Designing a minibinder against an Actinoplanes ferrugineus protein

The target is the pyridoxamine 5'-phosphate oxidase N-terminal domain-containing protein of Actinoplanes ferrugineus.

Target sequence: MGRAGICRDMSDLAEEKFVSLTTYRRTGVPVAVPVWIARDGDEWVVTTPADTGKVRRLRHDPRVEMRPSSRFGRVEPDAEVVGGTARVIEDPATCRRMADPIRRKYGVQYRVMLFLEKLFSRKSRDRVILRITPGAAG

Starting binder: QKKRLSEKEPEDVFREKLKDMEEALSKGRDEEAKERFDEALKFFTKRGYSPEEIESLLFQFFGQSFN

Here is the predicted structure of the unmutated complex.
Amino acid sequence: MGRAGICRDMSDLAEEKFVSLTTYRRTGVPVAVPVWIARDGDEWVVTTPADTGKVRRLRHDPRVEMRPSSRFGRVEPDAEVVGGTARVIEDPATCRRMADPIRRKYGVQYRVMLFLEKLFSRKSRDRVILRITPGAAG
Amino acid sequence: QKKRLSEKEPEDVFREKLKDMEEALSKGRDEEAKERFDEALKFFTKRGYSPEEIESLLFQFFGQSFN
């Protein structure tokens, strides 16, 4: 069963270099930021520092919406919206394993990102994985 | 009037100055990578960018995961 058109929407999002990830404040106000994304089986993984707003928001409301994005967060007006539910994975060993698809997709840019993070941060920042299950159920 | 160049030009300059840093990192030469990065920082500092503005530009270049 190799119908390329059927996988386009899910596969297209995972093929984007940047995705606009929308999370929600308790008030319902959406906050969208560009992130890296990789496919891992039937789910997606996103790496992010633990002490960011998107992580705090996901602890209260696990809903996410995703759109293809430029590195600066621009989204085409007609961009397809892909919905999902995110779990925050905090265990360091599990996060390291779940980052493998991200390391493969972004290559040396992943190493550059971690290197720059250490240079600009006064301390090493803990990173978590957002594991995103697609679908309207959540 | 802003001291910064257009957003397109800083993005291009980022890529050019960071290429040597990326090459050093790919070889595991972190000290050389830091020196190449410091050279890029000089370029932006001379043009009036603060360290915080430079960090923001680098983050935009690599996406939100940095922040």
């Amino acid at each position: 069963m190799g119908r390329a058109g059927i996988c386009r929407d899910m596969s297209d999002l995972a093929e984007e270099k940047f995705v606009s990830l929308t999370t929600y404040r308790r008030t319902g106000v959406p906050v969208a930021v560009p992130v890296w994304i990789a496919r891992d089986g039937d789910e997606w993984v996103v790496t992010t520092p633990a002490d960011t707003g998107k992580v705090r928001r996901l602890r209260h409301d696990p809903r996410v919406e995703m759109r293809p994005s430029s590195r600066f967060g621009r989204v085409e007006p007609d961009a397809e919206v892909v919905g999902g539910t995110a779990r925050v994975i905090e265990d360091p060993a599990t996060c390291r394993r779940m980052a493998d698809p991200i390391r493969r997709k972004y290559g040396v840019q992943y190493r550059v990102m971690l290197f720059l993070e250490k240079l600009f941060s006064r301390k090493s920042r803990d990173r978590v994985i957002l594991r995103i299950t697609p679908g309207a159920a959540g | 009037q802003k001291k910064r160049l257009s957003e397109k030009e800083p993005e291009d300059v980022f890529r050019e100055k960071l290429k040597d840093m990326e090459e050093a990192l790919s070889k595991g030469r972190d000290e050389e990578a830091k020196e190449r990065f410091d050279e890029a920082l000089k370029f932006f500092t001379k043009r009036g960018y603060s360290p915080e503005e430079i960090e923001s530009l680098l983050f935009q270049f690599f996406g939100q995961s940095f922040n």

All structures and binding outcomes here are computed predictions, and none has been measured in an experiment.

Round 1. Problem: The starting binder, our first baseline, has no reliably modelled position on the target, so its contacts are unknown. What happens if its Met21, in helix 1, changes to Lys? Solution: Predicted affinity is lower. The variant is also unplaced, so no contact explains the result, and Met21 stays.

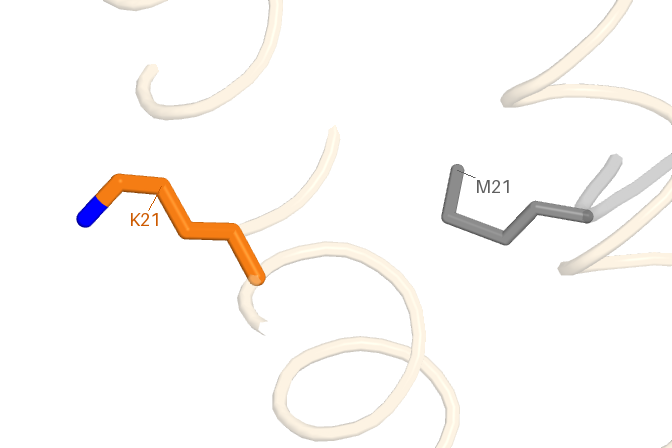
Met21 to Lys, with the old binder laid onto the new pose and no target residue near enough to draw; close-ups show old side chains gray, new ones orange and target residues blue. Here and below, any dashes link polar atoms that lie close in one sampled model; only those that persist from model to model count as bonds in the text.

Round 2. Problem: What follows from mutating the binder's Phe62, in helix 3, to Glu? Solution: This is expected to hurt. The pose remains uncertain, though trading an aromatic ring for a charge may remove useful hydrophobic surface. The baseline stands.

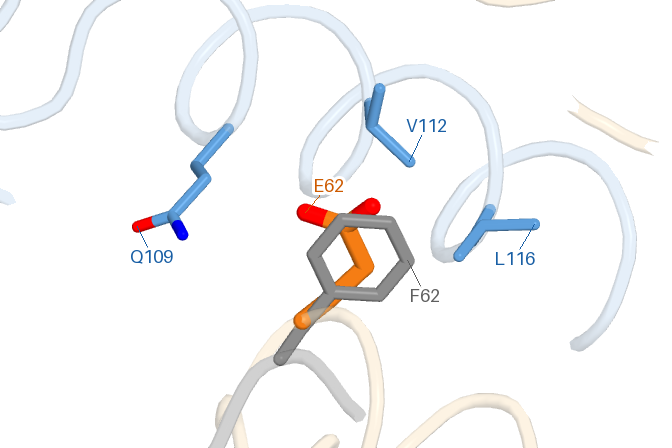
Phe62 to Glu near target Gln109, Val112 and Leu116, with the old binder laid onto the new pose.

Round 3. Problem: How does the binder fare with a mutation in each helix: Leu25 to Gly, Phe37 to Lys and Gln60 to Arg? Solution: The set is a predicted loss and is dropped. Two hydrophobic side chains disappear, but without a trustworthy pose or separate tests, no one mutation can be blamed.

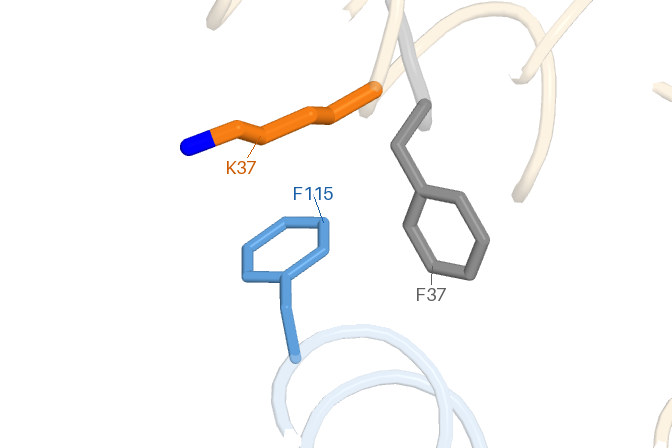
Phe37 to Lys near target Phe115, with the old binder laid onto the new pose.

Round 4. Problem: What about the binder's Phe61 to Leu in helix 3, with Ser65 to Leu in the tail beyond it? Solution: Predicted affinity is about the same. The binder still has no settled position, and neither mutation is kept.

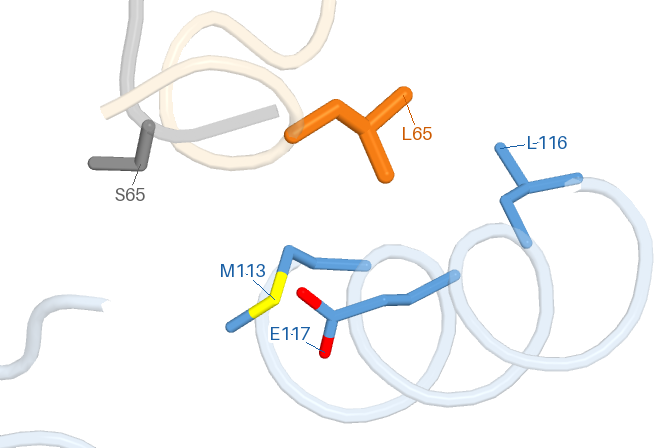
Ser65 to Leu near target Met113, Leu116 and Glu117, with the old binder laid onto the new pose.

Round 5. Problem: In the binder's helix 2, what do Ala33 to Ile and Lys34 to Val do together? Solution: They are expected to reduce affinity and are discarded. No dependable contacts emerge, although adjacent beta-branched residues may suit a helix poorly.

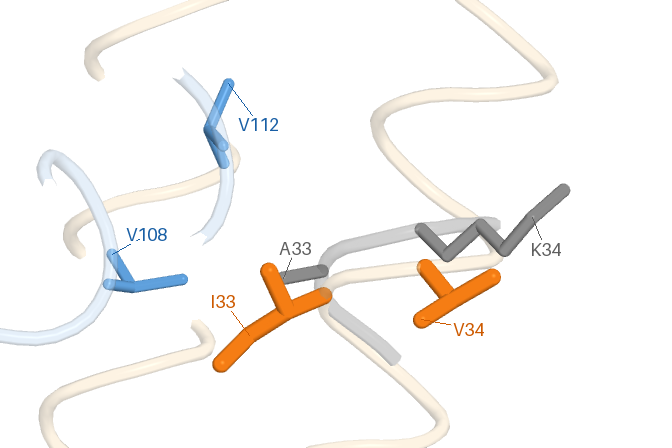
Ala33 to Ile and Lys34 to Val near target Val108 and Val112, with the old binder laid onto the new pose.

Round 6. Problem: What happens when the binder's Phe61 changes to Tyr, adding a hydroxyl to the ring? Solution: The result is a large predicted gain and a new baseline. The binder now has a well-defined pose, with Tyr61 against target Arg71. A ring with a polar tip plausibly suits this charged neighbor, though that contact alone hardly explains so large a change.

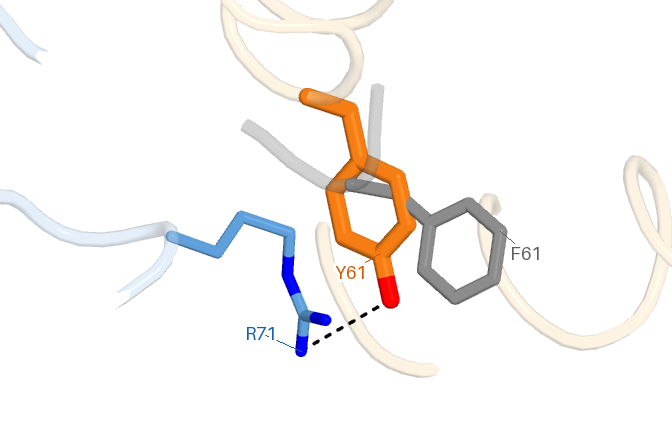
Phe61 to Tyr beside target Arg71.

Round 7. Problem: The binder's Lys34 rests on target Leu119, its Arg36 has no lasting contact, and its Glu55, in helix 3, meets target Phe120 and forms a salt bridge with Arg125. What comes of Lys34 to Leu, Arg36 to Val and Glu55 to Gln? Solution: Predicted affinity falls, so the baseline holds. Leu34 keeps its partner and Val36 stays clear of the target, but Gln55 loses both contacts. The binder's tail gains contacts while its Met21 and Asp30 leave target Phe115. The missing salt bridge is one possible cause.

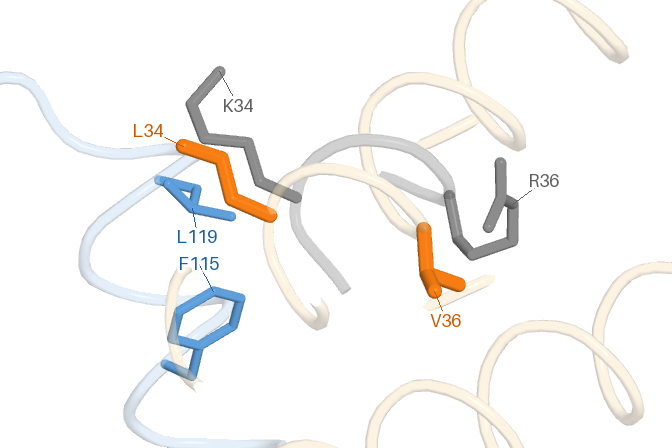
Lys34 to Leu and Arg36 to Val, with target Phe115 and Leu119.

Round 8. Problem: The binder's Ala33 sits on target Phe115, its Glu55 pairs with target Arg125, and its Phe62 nestles among target Trp36, Gln109, Val112, Met113 and Leu116. How do Ala33 to Gly, Glu55 to Val and Phe62 to Met fare? Solution: They are expected to hurt greatly and are rejected. The pose becomes unreliable. A more flexible helix, a lost charge and a missing ring could each contribute.

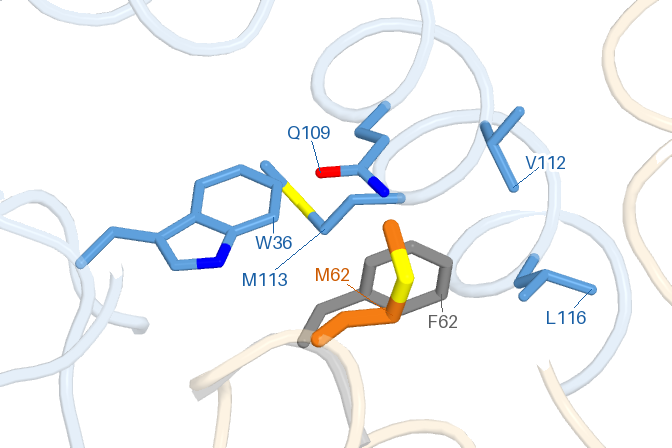
Phe62 to Met among target Trp36, Gln109, Val112, Met113 and Leu116.

Round 9. Problem: The binder's Glu11, in helix 1, lies against target Phe72. What does Glu11 to Arg do? Solution: Predicted affinity is much lower, and Glu11 stays. The binder can no longer be placed with confidence. Since Phe72 adjoins target Arg71, a positive charge may be repelled from this loop.

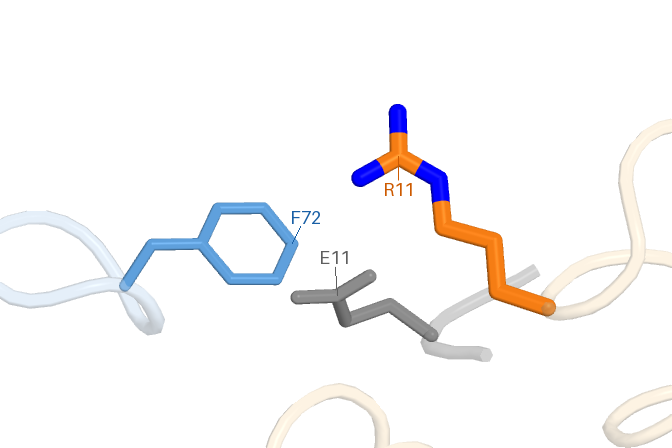
Glu11 to Arg beside target Phe72.

Round 10. Problem: The binder's Leu25 touches target Val112 and Phe115, its Phe37 covers target Leu116, Leu119 and Phe120, and its Phe62 fills the site by target Trp36. What follows from Leu25 to Asp, Phe37 to Gly and Phe62 to Asn? Solution: This is a large predicted loss, and the baseline is retained. The defined pose disappears, probably because polar or absent side chains cannot cover the target's hydrophobic helix, though their separate shares are unknown.

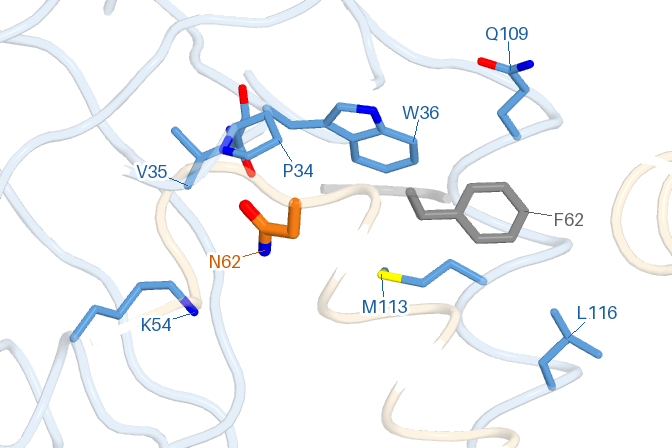
Phe62 to Asn, laid onto the earlier design's pose, among target residues including Trp36, Gln109, Met113 and Leu116.

Round 11. Problem: Besides its hydrophobic contacts, the binder's Leu25 makes a backbone hydrogen bond to target Arg111, while its Leu58, in helix 3, touches target Leu116 and Phe120. What do Leu25 to Ile and Leu58 to Ser bring? Solution: The pair is expected to help and joins the baseline. Ile25 keeps the old contacts and also leans on Arg111, while Ser58 retains only Phe120. Ile may fit more snugly, but either mutation could be responsible.

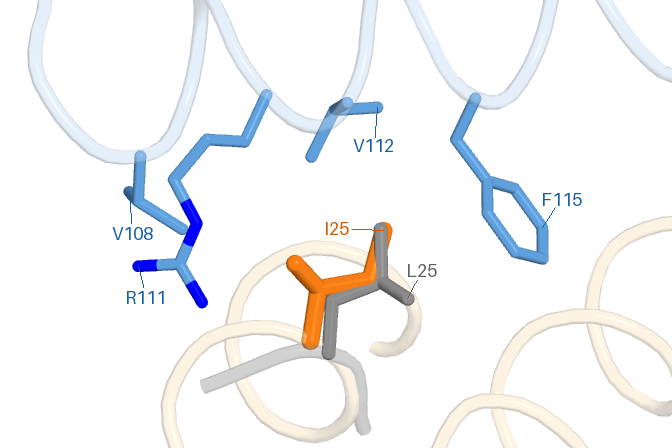
Leu25 to Ile, with target Val108, Arg111, Val112 and Phe115.

Round 12. Problem: The binder's Leu18, in helix 1, grazes target Leu116, its loop residue Arg29 has no stable partner, and its Gln60 brushes target Phe18, Arg71 and Phe72. What is the effect of Leu18 to Val, Arg29 to Ser and Gln60 to Ala? Solution: Predicted affinity is much higher, and all are carried forward. Val18 and Ser29 make no lasting contact, and Ala60 only skims Arg71 and Phe72. Elsewhere, binder Met21 reaches target Val112 and binder Leu57 reaches target Phe72, while binder Phe59 leaves target Leu116. Smaller side chains may let the helices settle better.

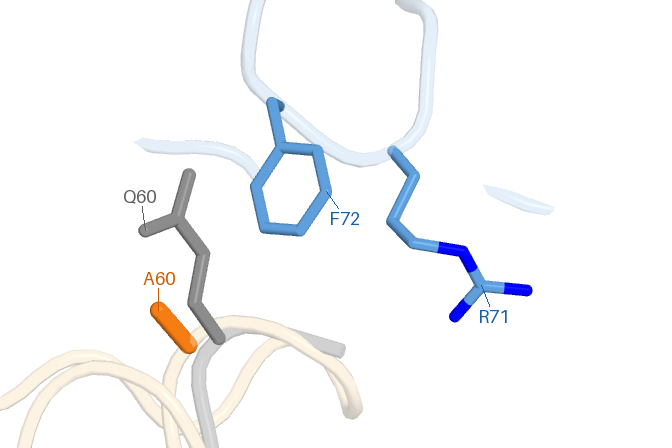
Gln60 to Ala near target Arg71 and Phe72.

Round 13. Problem: The binder's Lys34 still rests on target Leu119. What does Lys34 to Leu do alone? Solution: It is expected to reduce affinity sharply, so Lys34 remains. Leu34 keeps that contact, and binder Ile54 and Phe66 even gain target Phe120 and Arg125, respectively. The contacts do not explain the loss.

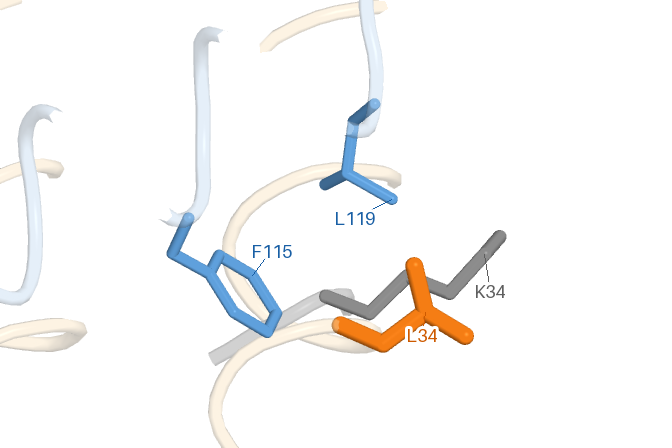
Lys34 to Leu, with target Phe115 and Leu119.

Round 14. Problem: The binder's Asp30, in helix 2, touches target Phe115, and its Glu55, beside target Phe120, now forms its salt bridge with Arg122. How do Asp30 to Val and Glu55 to Phe fare? Solution: The pair is a predicted loss and is set aside. Val30 keeps Phe115, and Phe55 lies against Phe120 and Arg125, but the salt bridge is gone. Other contacts shift in both directions. Added hydrophobic surface may not make up for the charge pair.

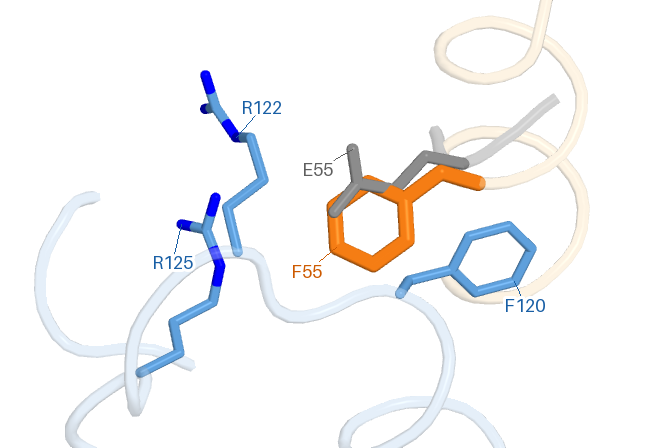
Glu55 to Phe, with target Phe120, Arg122 and Arg125.

Round 15. Problem: The binder's Phe37 covers target Leu116, Leu119 and Phe120, its Glu55 pairs with target Arg122, and its tail residue Phe66 lies against target Pro49, Thr52 and Arg122. What comes of Phe37 to Met, Glu55 to Met and Phe66 to Ser? Solution: They are expected to hurt badly, and none is kept. Met37 trades Phe120 for Phe115, Met55 lacks the salt bridge, and Ser66 keeps only a backbone hydrogen bond with target Gly53. Binder Ile25 also leaves target Val112 and Phe115, suggesting that several anchors loosen together.

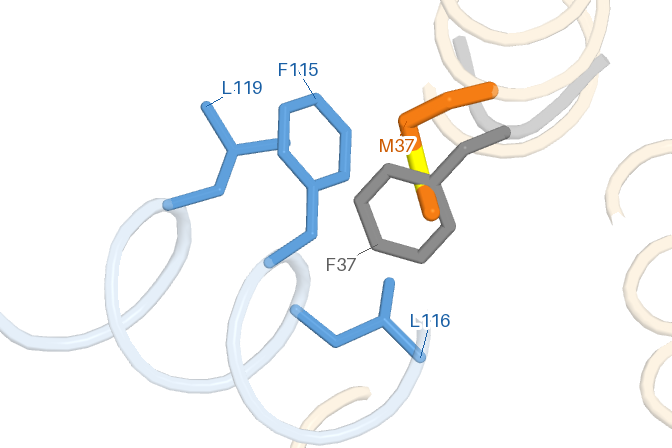
Phe37 to Met near target Phe115, Leu116 and Leu119, with the old binder laid onto the new pose.

Round 16. Problem: The binder's Arg15, in helix 1, sits near the like charge of target Arg71, and its Leu57 touches target Phe72. What do Arg15 to Glu and Leu57 to Asn change? Solution: Predicted affinity is essentially unchanged, as is the baseline. Neither new residue holds a contact, and binder Glu11 leaves Phe72. Relief from repulsion may offset the lost packing, or neither may matter much.

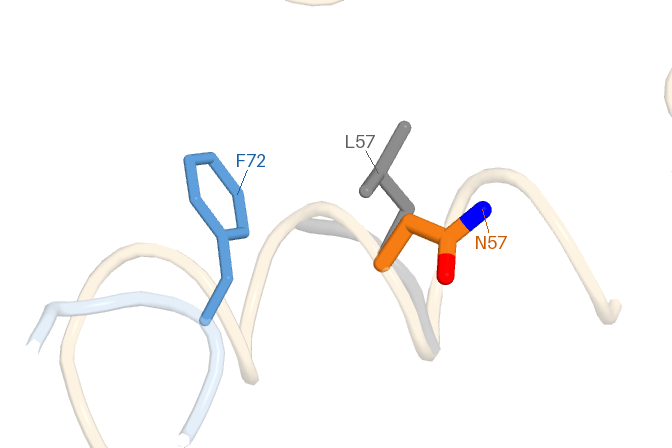
Leu57 to Asn beside target Phe72.

Round 17. Problem: The binder's Glu55 touches target Phe120 and pairs with Arg122. What happens with Glu55 to Gln alone? Solution: Predicted affinity is far lower, so Glu55 stays. Gln55 still meets Phe120 but forms no salt bridge, and binder Gln64 loses its hold on target Thr47. Since Gln resembles Glu in size, the charge probably matters, consistent with the predicted losses whenever Glu55 is replaced.

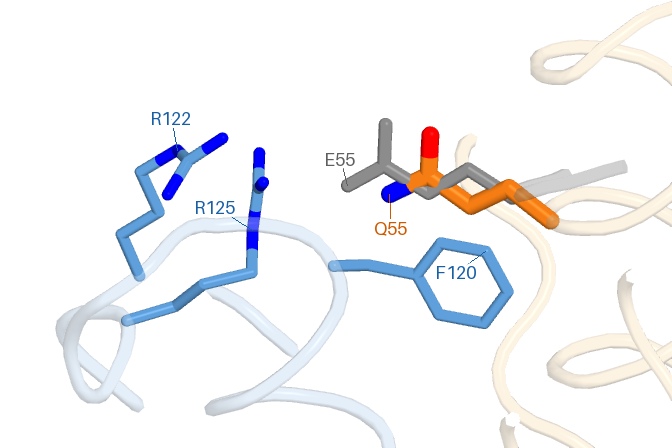
Glu55 to Gln, with target Phe120, Arg122 and Arg125.

The best design is the baseline from round 12, with far higher predicted affinity than the start. It carries Leu18 to Val, Leu25 to Ile, Arg29 to Ser, Leu58 to Ser, Gln60 to Ala and Phe61 to Tyr.

Final binder: QKKRLSEKEPEDVFREKVKDMEEAISKGSDEEAKERFDEALKFFTKRGYSPEEIESLSFAYFGQSFN

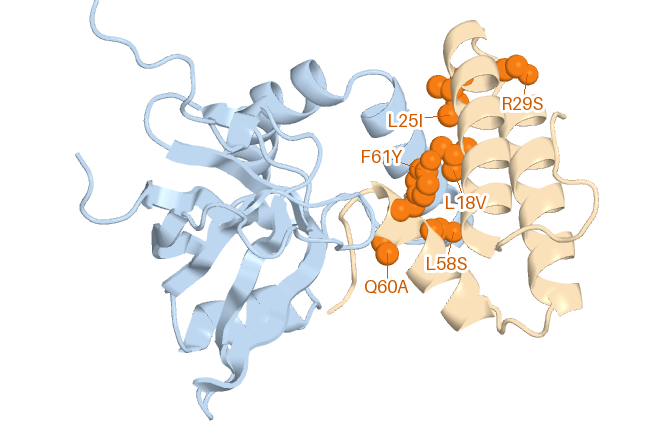
The final complex, with the target pale blue, the binder pale orange and side chains that differ from the start as orange spheres.

The predictions favor hydrophobic cover for the target helix from Val112 to Phe120, supplied by binder Met21, Ile25, Phe37 and Phe59, with Phe62 reaching toward target Trp36. In the binder's tail, Gln64 hydrogen-bonds to target Thr47 and Arg127, and Phe66 lies against target Pro49. Single mutations give the clearest preferences in the binder: Tyr at 61 beside target Arg71, Glu at 55 opposite target Arg122, Glu over Arg at 11, and Lys over Leu at 34. Smaller residues at binder positions 18, 29 and 60 are favored as a group. The predictions argue against neutralizing Glu55, stripping the hydrophobic anchors, or assuming that a greasier side chain will fit better.